# Editing a minibinder against a Spirurina olfactomedin-like domain

The site on this olfactomedin-like domain-containing protein from Spirurina posed a mixed chemical problem. A binder had to cover a broad spread of aromatic and aliphatic side chains, pair with exposed strand backbone, and accommodate the polar and charged groups scattered among them.

Target sequence: NCNVTERDPWLYNRPHNYVDFASDENGLWITYIRQGSQHVTVSKIESDFYVVDTWDIYELNATDFADSFIMCGVLYAIKSGTERDTEIFFGYDLYRRKAYNISIRWYNPYRGLTMLQYNPVDERLYFFDSRRLLSVNIRTEEEEDGVTIDYSDYE

Starting binder, 64 residues: LIIDPKIYELDLTPEQLALLERIIRVAGSMPPDDIEGIAEIKAKLADENNALMTKAAKENGVPN

A model of the two together, with the target as the first chain:
């Protein structure tokens, strides 16, 4: 046998987790770690299963976050899957190849996040938390002409 | 990015729960060294997962 004990870093700091998939308005994406690398890589898959393009996201180490999803061509990373109160702390606009530091509150009601996926058909973010399937409604920020955001938040 | 604070908890049948847990485990365990070779399998897993989630949301009365 070849030596199979050499290990690449695990995606989302989960043992034996090397690859994830994501769907958004542009179709299917695969998030993974290249062999011998520590940063996150994303590939776009066409409907005939051809890899269209691949992004190396050097700003994001594969083990420094708990999960991610893609919506409207932007990858978002969540800091913790084991803390109830945590945040989405990083965004990467895949088509513009631009990284953003962000801070959007995220809650893991049962402190055991193991799946996070955006469904572009119903515009919900689904997540699996300690064997429970949960969802939240999610949308992009659009400039609202002449409309003030609600009374509880300036942003 | 705006996240609505209302969290919906969706009841799954035992079969749906088993399927979802299988999808999560299988998707994460595939090696990344031939992404083109596994792309069809990943697409099928993503499609099954999306269909499961959409059906569960409708069965639990989650507004669209």
């Amino acid at each position: 046998n070849c030596n199979v004990t050499e290990r690449d870093p695990w995606l989302y700091n989960r043992p034996h987790n090397y690859v994830d998939f994501a769907s958004d308005e542009n179709g299917l994406w695969i998030t993974y770690i290249r062999q011998g690398s520590q940063h996150v890589t994303v590939s776009k898959i066409e409907s005939d299963f051809y890899v269209v393009d691949t992004w190396d996201i050097y700003e994001l180490n594969a083990t420094d976050f708990a999960d991610s999803f893609i919506m409207c061509g932007v990858l978002y990373a969540i800091k913790s899957g084991t803390e109830r109160d945590t945040e989405i702390f990083f965004g990467y606009d895949l088509y513009r190849r631009k990284a953003y530091n962000i801070s959007i509150r995220w809650y893991n009601p049962y402190r055991g996040l193991t799946m996070l996926q955006y469904n572009p058909v119903d515009e919900r973010l689904y997540f699996f938390d300690s064997r429970r399937l949960l969802s939240v409604n999610i949308r992009t920020e659009e400039e609202e002409d002449g409309v003030t955001i609600d009374y509880s938040d300036y942003e | 990015l705006i996240i609505d604070p209302k969290i919906y908890e969706l009841d799954l049948t035992p079969e749906q729960l088993a399927l979802l847990e299988r999808i999560i485990r299988v998707a994460g365990s595939m090696p990344p060294d031939d992404i083109e070779g596994i792309a069809e399998i990943k697409a099928k897993l993503a499609d099954e997962n999306n269909a499961l989630m959409t059906k569960a949301a409708k069965e639990n009365g989650v507004p669209n």

The binder laid an extended N-terminal segment along target Leu133 to Arg139 and set two helices against the surface around target Phe21, Phe49 and Phe128. All structures and effects on binding were computational predictions, not measurements. Each edit was made on the parent sequence, the best design up to that point, and compared with it.

## Design 1: glutamate 9 to aspartate

Changing glutamate 9 to aspartate sharply diminished predicted affinity versus the parent sequence. Glu9, on the binder's short strand, had formed a salt bridge with target Arg132, hydrogen-bonded to Tyr110 and rested against Leu134. Aspartate has the same charge but may have been too short to reach these partners. The variant could not be placed reliably on the target.

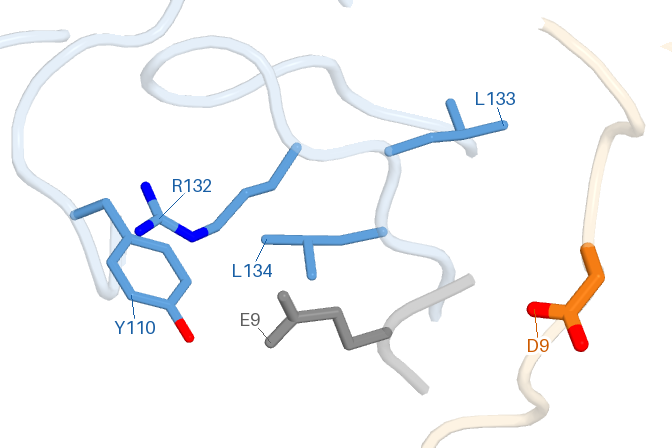
Glutamate 9 (gray) to aspartate (orange), laid onto the earlier pose, with target Tyr110, Arg132 and Leu134 in blue. In every panel, a dashed line is a polar contact in that particular model; the text goes by what most predictions agree on, which may be fewer bonds.

## Design 2: leucine 12 to tyrosine

The leucine 12 to tyrosine variant, modelled with the target, was seemingly a much weaker binder. Leu12, in the loop after the binder's strand, had leaned on target Leu133. No dependable binding geometry emerged with tyrosine, perhaps because its larger, rigid ring did not fit there.

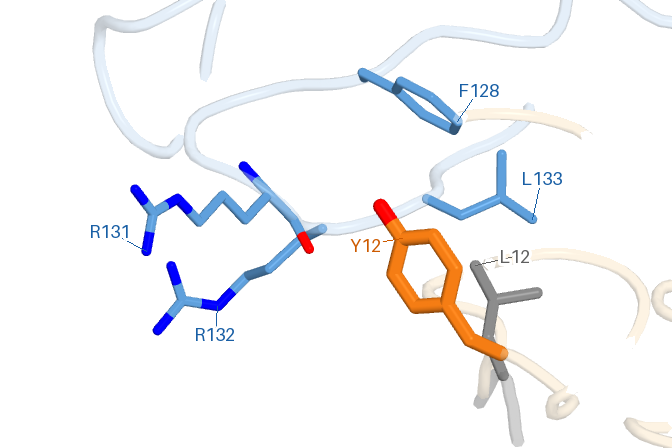
Leucine 12 to tyrosine, near target Phe128, Arg131 and Leu133.

## Design 3: alanine 57 to leucine

With alanine 57 changed to leucine, the binder was predicted to bind worse. This second-helix position kept its contact with target Tyr126 and now reached Arg124, but the losses elsewhere included the hydrogen bond from binder Thr54 to target Asn119. The added bulk may have shifted a closely seated helix.

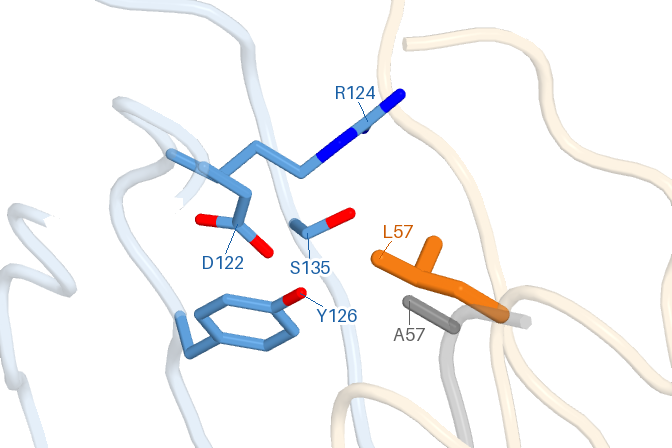
Alanine 57 to leucine, near target Arg124 and Tyr126.

## Design 4: methionine 30 to glutamine

Changing methionine 30 to glutamine improved predicted affinity, and the edit entered the parent sequence. Both side chains only grazed target Tyr18 and Val19 from the loop between the helices. Elsewhere, binder Ile7 gained contact with target Phe127, while binder Asn49 and Asn50 lost hydrogen bonds to target Gln117. These shifts did not clearly explain the gain, though a polar amide may suit a largely exposed position.

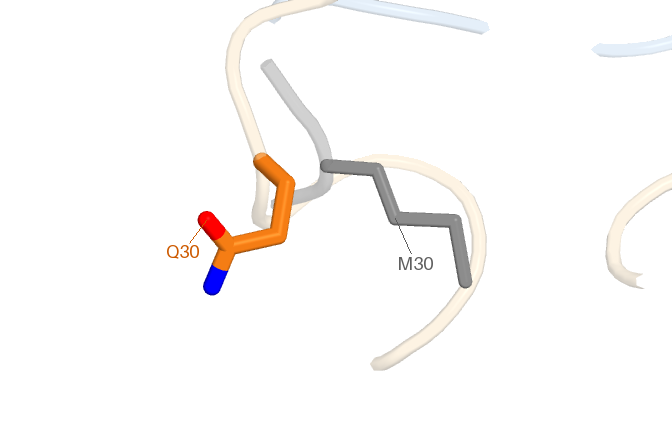
Methionine 30 to glutamine, with no target residue close enough to be drawn.

## Design 5: valine 62 to alanine

The modelled valine 62 to alanine variant appeared to be a far weaker binder. In the binder's tail, Val62 had lain against target Arg124 and made a backbone hydrogen bond to it. Alanine held no lasting contact, and neighbouring binder Pro63 also lost its bond to that arginine. Valine's branched side chain probably helped position the tail's backbone.

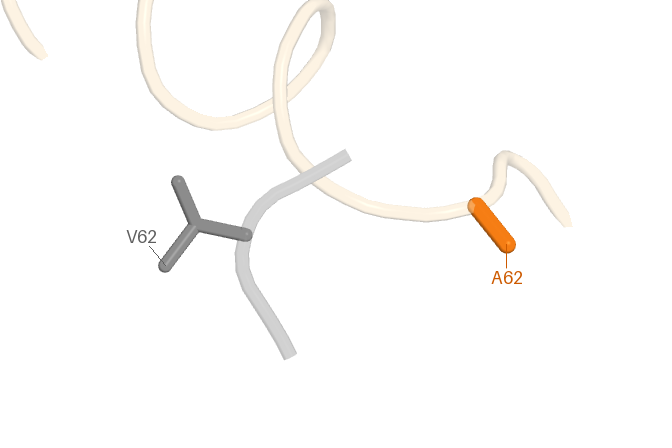
Valine 62 to alanine, with the old binder laid onto the new pose and no target residue near enough to draw.

## Design 6: glutamate 9 to isoleucine

With glutamate 9 changed to isoleucine, the binder was expected to bind worse. Isoleucine suits strands and still touched target Leu134, but it could not form the hydrogen bond to Tyr110 or the salt bridge with Arg132. Nonpolar contact apparently could not replace them.

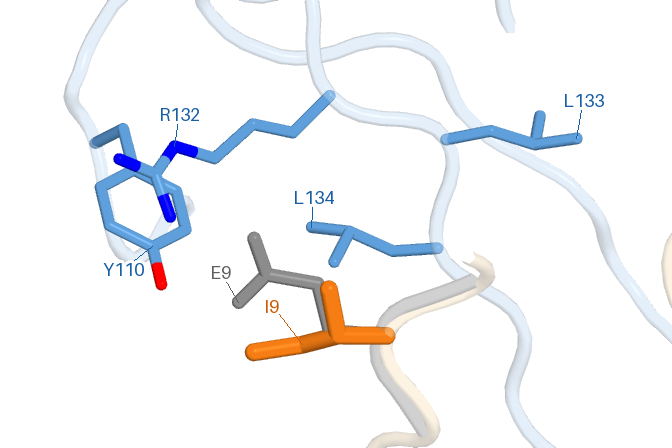
Glutamate 9 to isoleucine, near target Tyr110, Arg132 and Leu134.

## Design 7: tyrosine 8 to lysine

Changing tyrosine 8 to lysine greatly diminished computed affinity. Binder Tyr8 had paired with target Ser135 through backbone atoms, and the variant had no reliable bound arrangement. Lysine offers the same backbone groups, so that contact alone did not explain the drop. The aromatic residue may have stabilized the binder's strand.

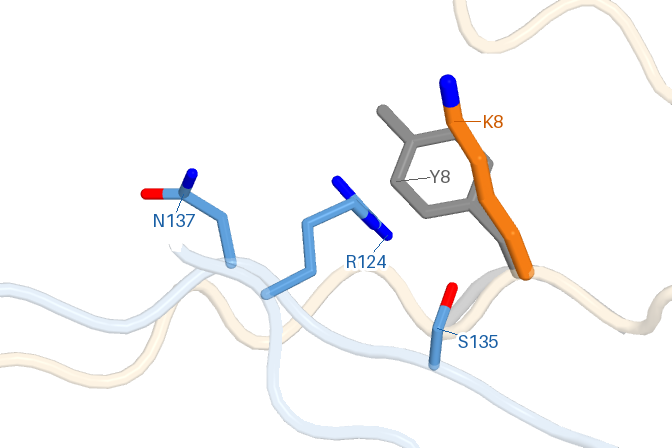
Tyrosine 8 to lysine, near target Arg124, Ser135 and Asn137.

## Design 8: alanine 39 to isoleucine

The alanine 39 to isoleucine variant was modelled as a weaker binder. From the second helix, isoleucine met target Ile45 and Phe49 just as alanine had, but binder Ile23 and Ala27 lost contact with target Phe21. The extra volume found no new partner and may have displaced the neighbouring helix.

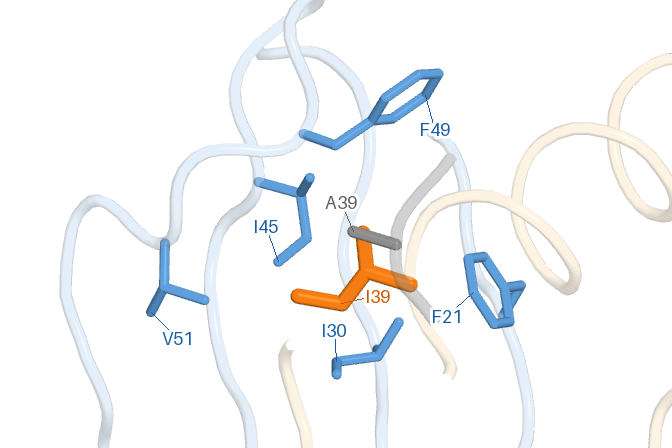
Alanine 39 to isoleucine, near target Phe21, Ile45 and Phe49.

## Design 9: alanine 27 to tryptophan

With alanine 27 changed to tryptophan, predicted binding was worse. Ala27, in the binder's first helix, had sat against target Phe21, whereas tryptophan hydrogen-bonded to Asp20. Binder Ile23 and Leu45 also came away from target Phe21, suggesting that the new bond did not repay the disturbed hydrophobic packing.

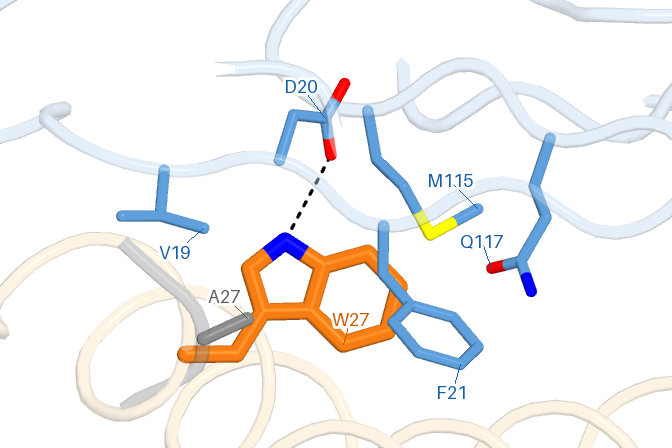
Alanine 27 to tryptophan, near target Asp20 and Phe21.

## Design 10: alanine 27 to isoleucine

Changing alanine 27 to isoleucine diminished predicted affinity. Isoleucine only brushed target Val19 and Phe21, and binder Ile23 and Leu45 again lost contact with that ring. Two quite different larger residues had now fared poorly, which suggested that this position needed to stay small.

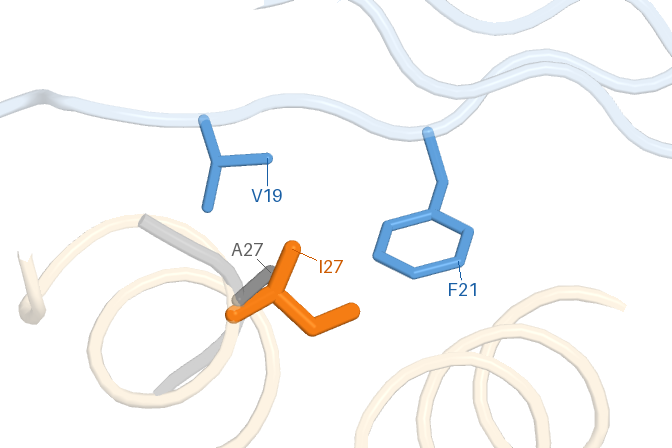
Alanine 27 to isoleucine, near target Val19 and Phe21.

## Design 11: isoleucine 7 to lysine

The modelled isoleucine 7 to lysine variant was seemingly no different as a binder, and was not kept. From the N-terminal loop, isoleucine had touched target Tyr107, Pro109, Phe127, Leu134 and Val136. Lysine retained only Phe127 and Val136, where its methylene chain may have been an adequate substitute.

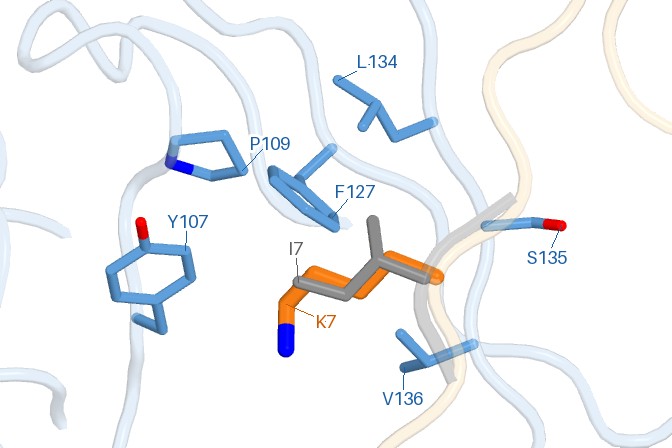
Isoleucine 7 to lysine, near target Pro109, Phe127, Leu134 and Val136.

## Design 12: glutamine 30 to leucine

With glutamine 30 changed to leucine, the binder was predicted to bind far worse. Glutamine had skimmed target Tyr18 and Val19, and leucine skimmed only Tyr18. Binder Ile7, Ile23 and Glu36 lost packing, while the hydrogen bonds to target Gln117 returned. Local contacts did not account for so large a drop, but glutamine's advantage over both methionine and leucine suggested that the loop preferred a polar residue.

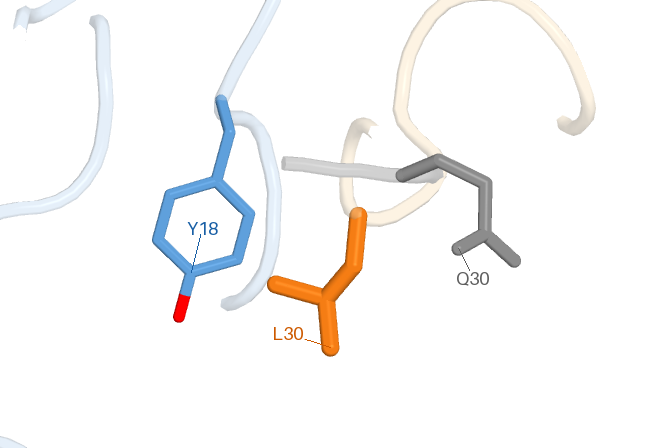
Glutamine 30 to leucine, near target Tyr18.

## Design 13: asparagine 49 to leucine

Changing asparagine 49 to leucine improved computed affinity, and the edit was carried forward. In the parent sequence, this second-helix asparagine had touched only target Phe21. Leucine also reached Met115 and Gln117, although binder Ile23 and Met53 gave up some packing. A nonpolar side chain plausibly suited this largely hydrophobic patch better than an amide with no hydrogen bond to the target.

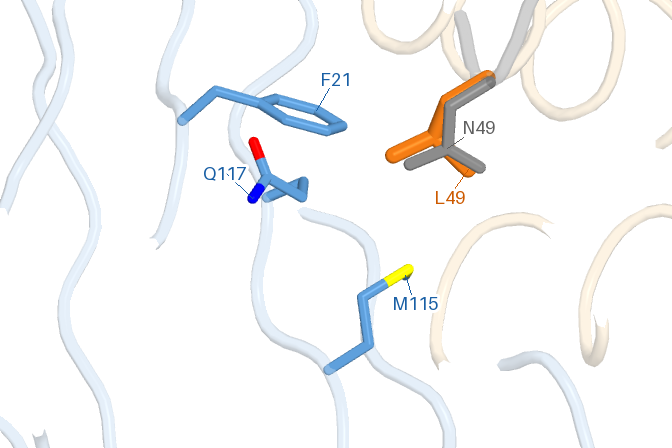
Asparagine 49 to leucine, near target Phe21, Met115 and Gln117.

## Design 14: threonine 54 to histidine

The threonine 54 to histidine variant was modelled as about equal in binding, so threonine stayed. This second-helix position exchanged a hydrogen bond to target Asn119 for a hydrogen bond and packing with Asp122. The two polar arrangements were apparently of similar value.

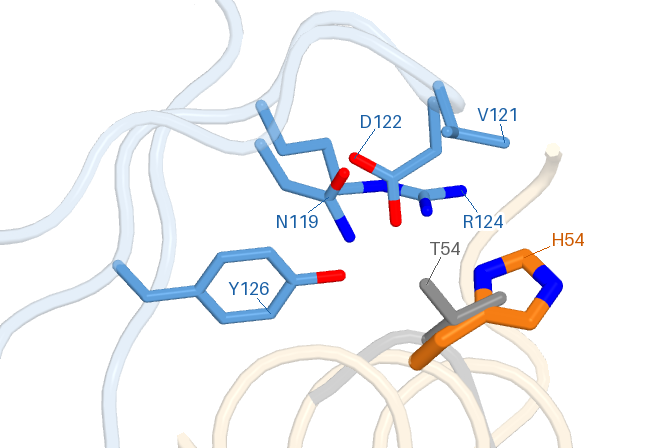
Threonine 54 to histidine, near target Asn119 and Asp122.

## Design 15: glutamate 21 to glutamine

With glutamate 21 changed to glutamine, the binder was expected to bind about as well, and the parent sequence stood. The neutral amide on the first helix lost the salt bridge with target Arg131 but still lay against Phe128. The charge pair seemed to add little, perhaps because water competed for it.

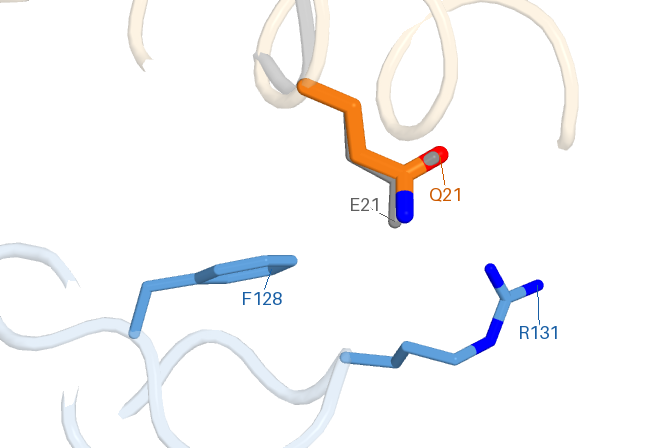
Glutamate 21 to glutamine, near target Phe128 and Arg131.

## Design 16: lysine 42 to methionine

Changing lysine 42 to methionine improved predicted affinity, and the edit was adopted. From the second helix, lysine had contacted target Phe21 and Ile30, and methionine added Val19 and Asp20. Binder Ile23 regained target Phe21, binder Pro32 met target Tyr18, and binder Asp33 formed a salt bridge with target Arg7. Methionine probably offered similar flexible reach without putting a charge beside hydrophobic residues.

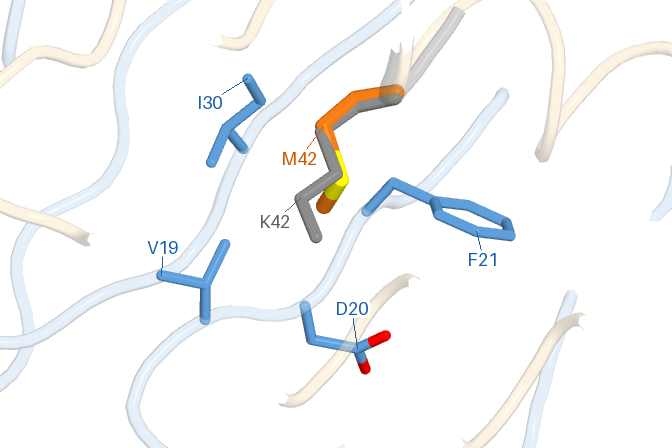
Lysine 42 to methionine, near target Val19, Asp20, Phe21 and Ile30.

## Design 17: leucine 49 to isoleucine

The modelled leucine 49 to isoleucine variant was seemingly no different as a binder, so leucine remained. Isoleucine kept target Phe21 and Met115 but lost Gln117, suggesting that the hydrophobic partners mattered most here.

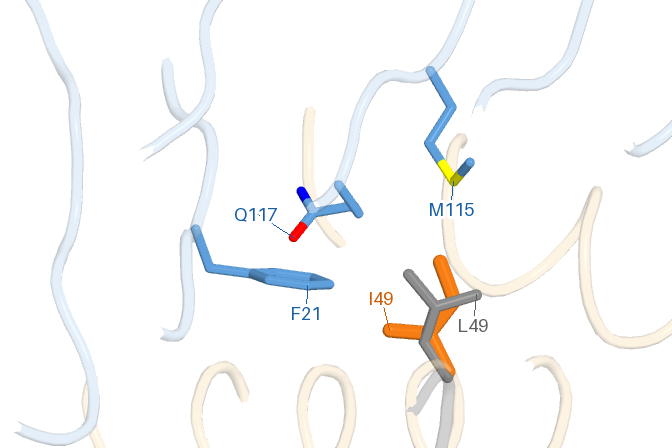
Leucine 49 to isoleucine, near target Phe21, Met115 and Gln117.

## The resulting binder

Best sequence overall: LIIDPKIYELDLTPEQLALLERIIRVAGSQPPDDIEGIAEIMAKLADELNALMTKAAKENGVPN

This design combined methionine 30 to glutamine, asparagine 49 to leucine and lysine 42 to methionine. It was predicted to bind far better than the starting binder, with a confidently modelled interface.

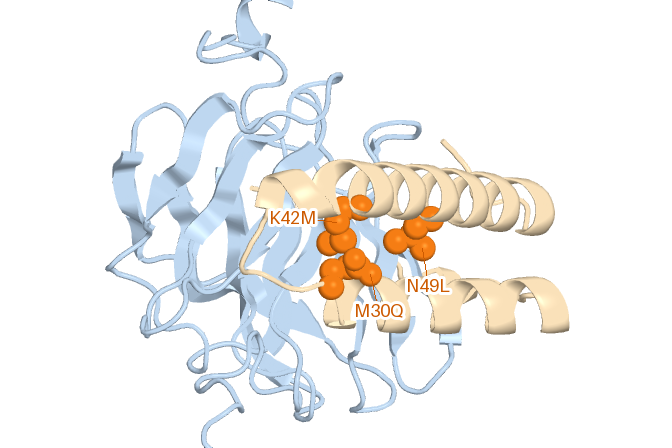
The final complex, with the target pale blue, the binder pale orange and the changed side chains as orange spheres.

## What this target wanted from a binder

The predictions favored hydrophobic cover around target Phe21, with methionine at binder position 42 and leucine or isoleucine at 49. They preferred alanine at 27, 39 and 57, where larger residues cost contacts elsewhere, and polar glutamine in the loop at 30.

Along the paired strand and the following loop, they favored keeping binder Tyr8, Leu12 and Glu9, whose long acidic side chain reached target Tyr110 and Arg132. In the tail, they favored binder Val62 against target Arg124. Binder positions 7, 21 and 54 each tolerated the one alternative tried. The changes to avoid were added bulk at close contacts, a nonpolar residue at 30, shorter side chains at 9 or 62, and lysine at 8 or 42.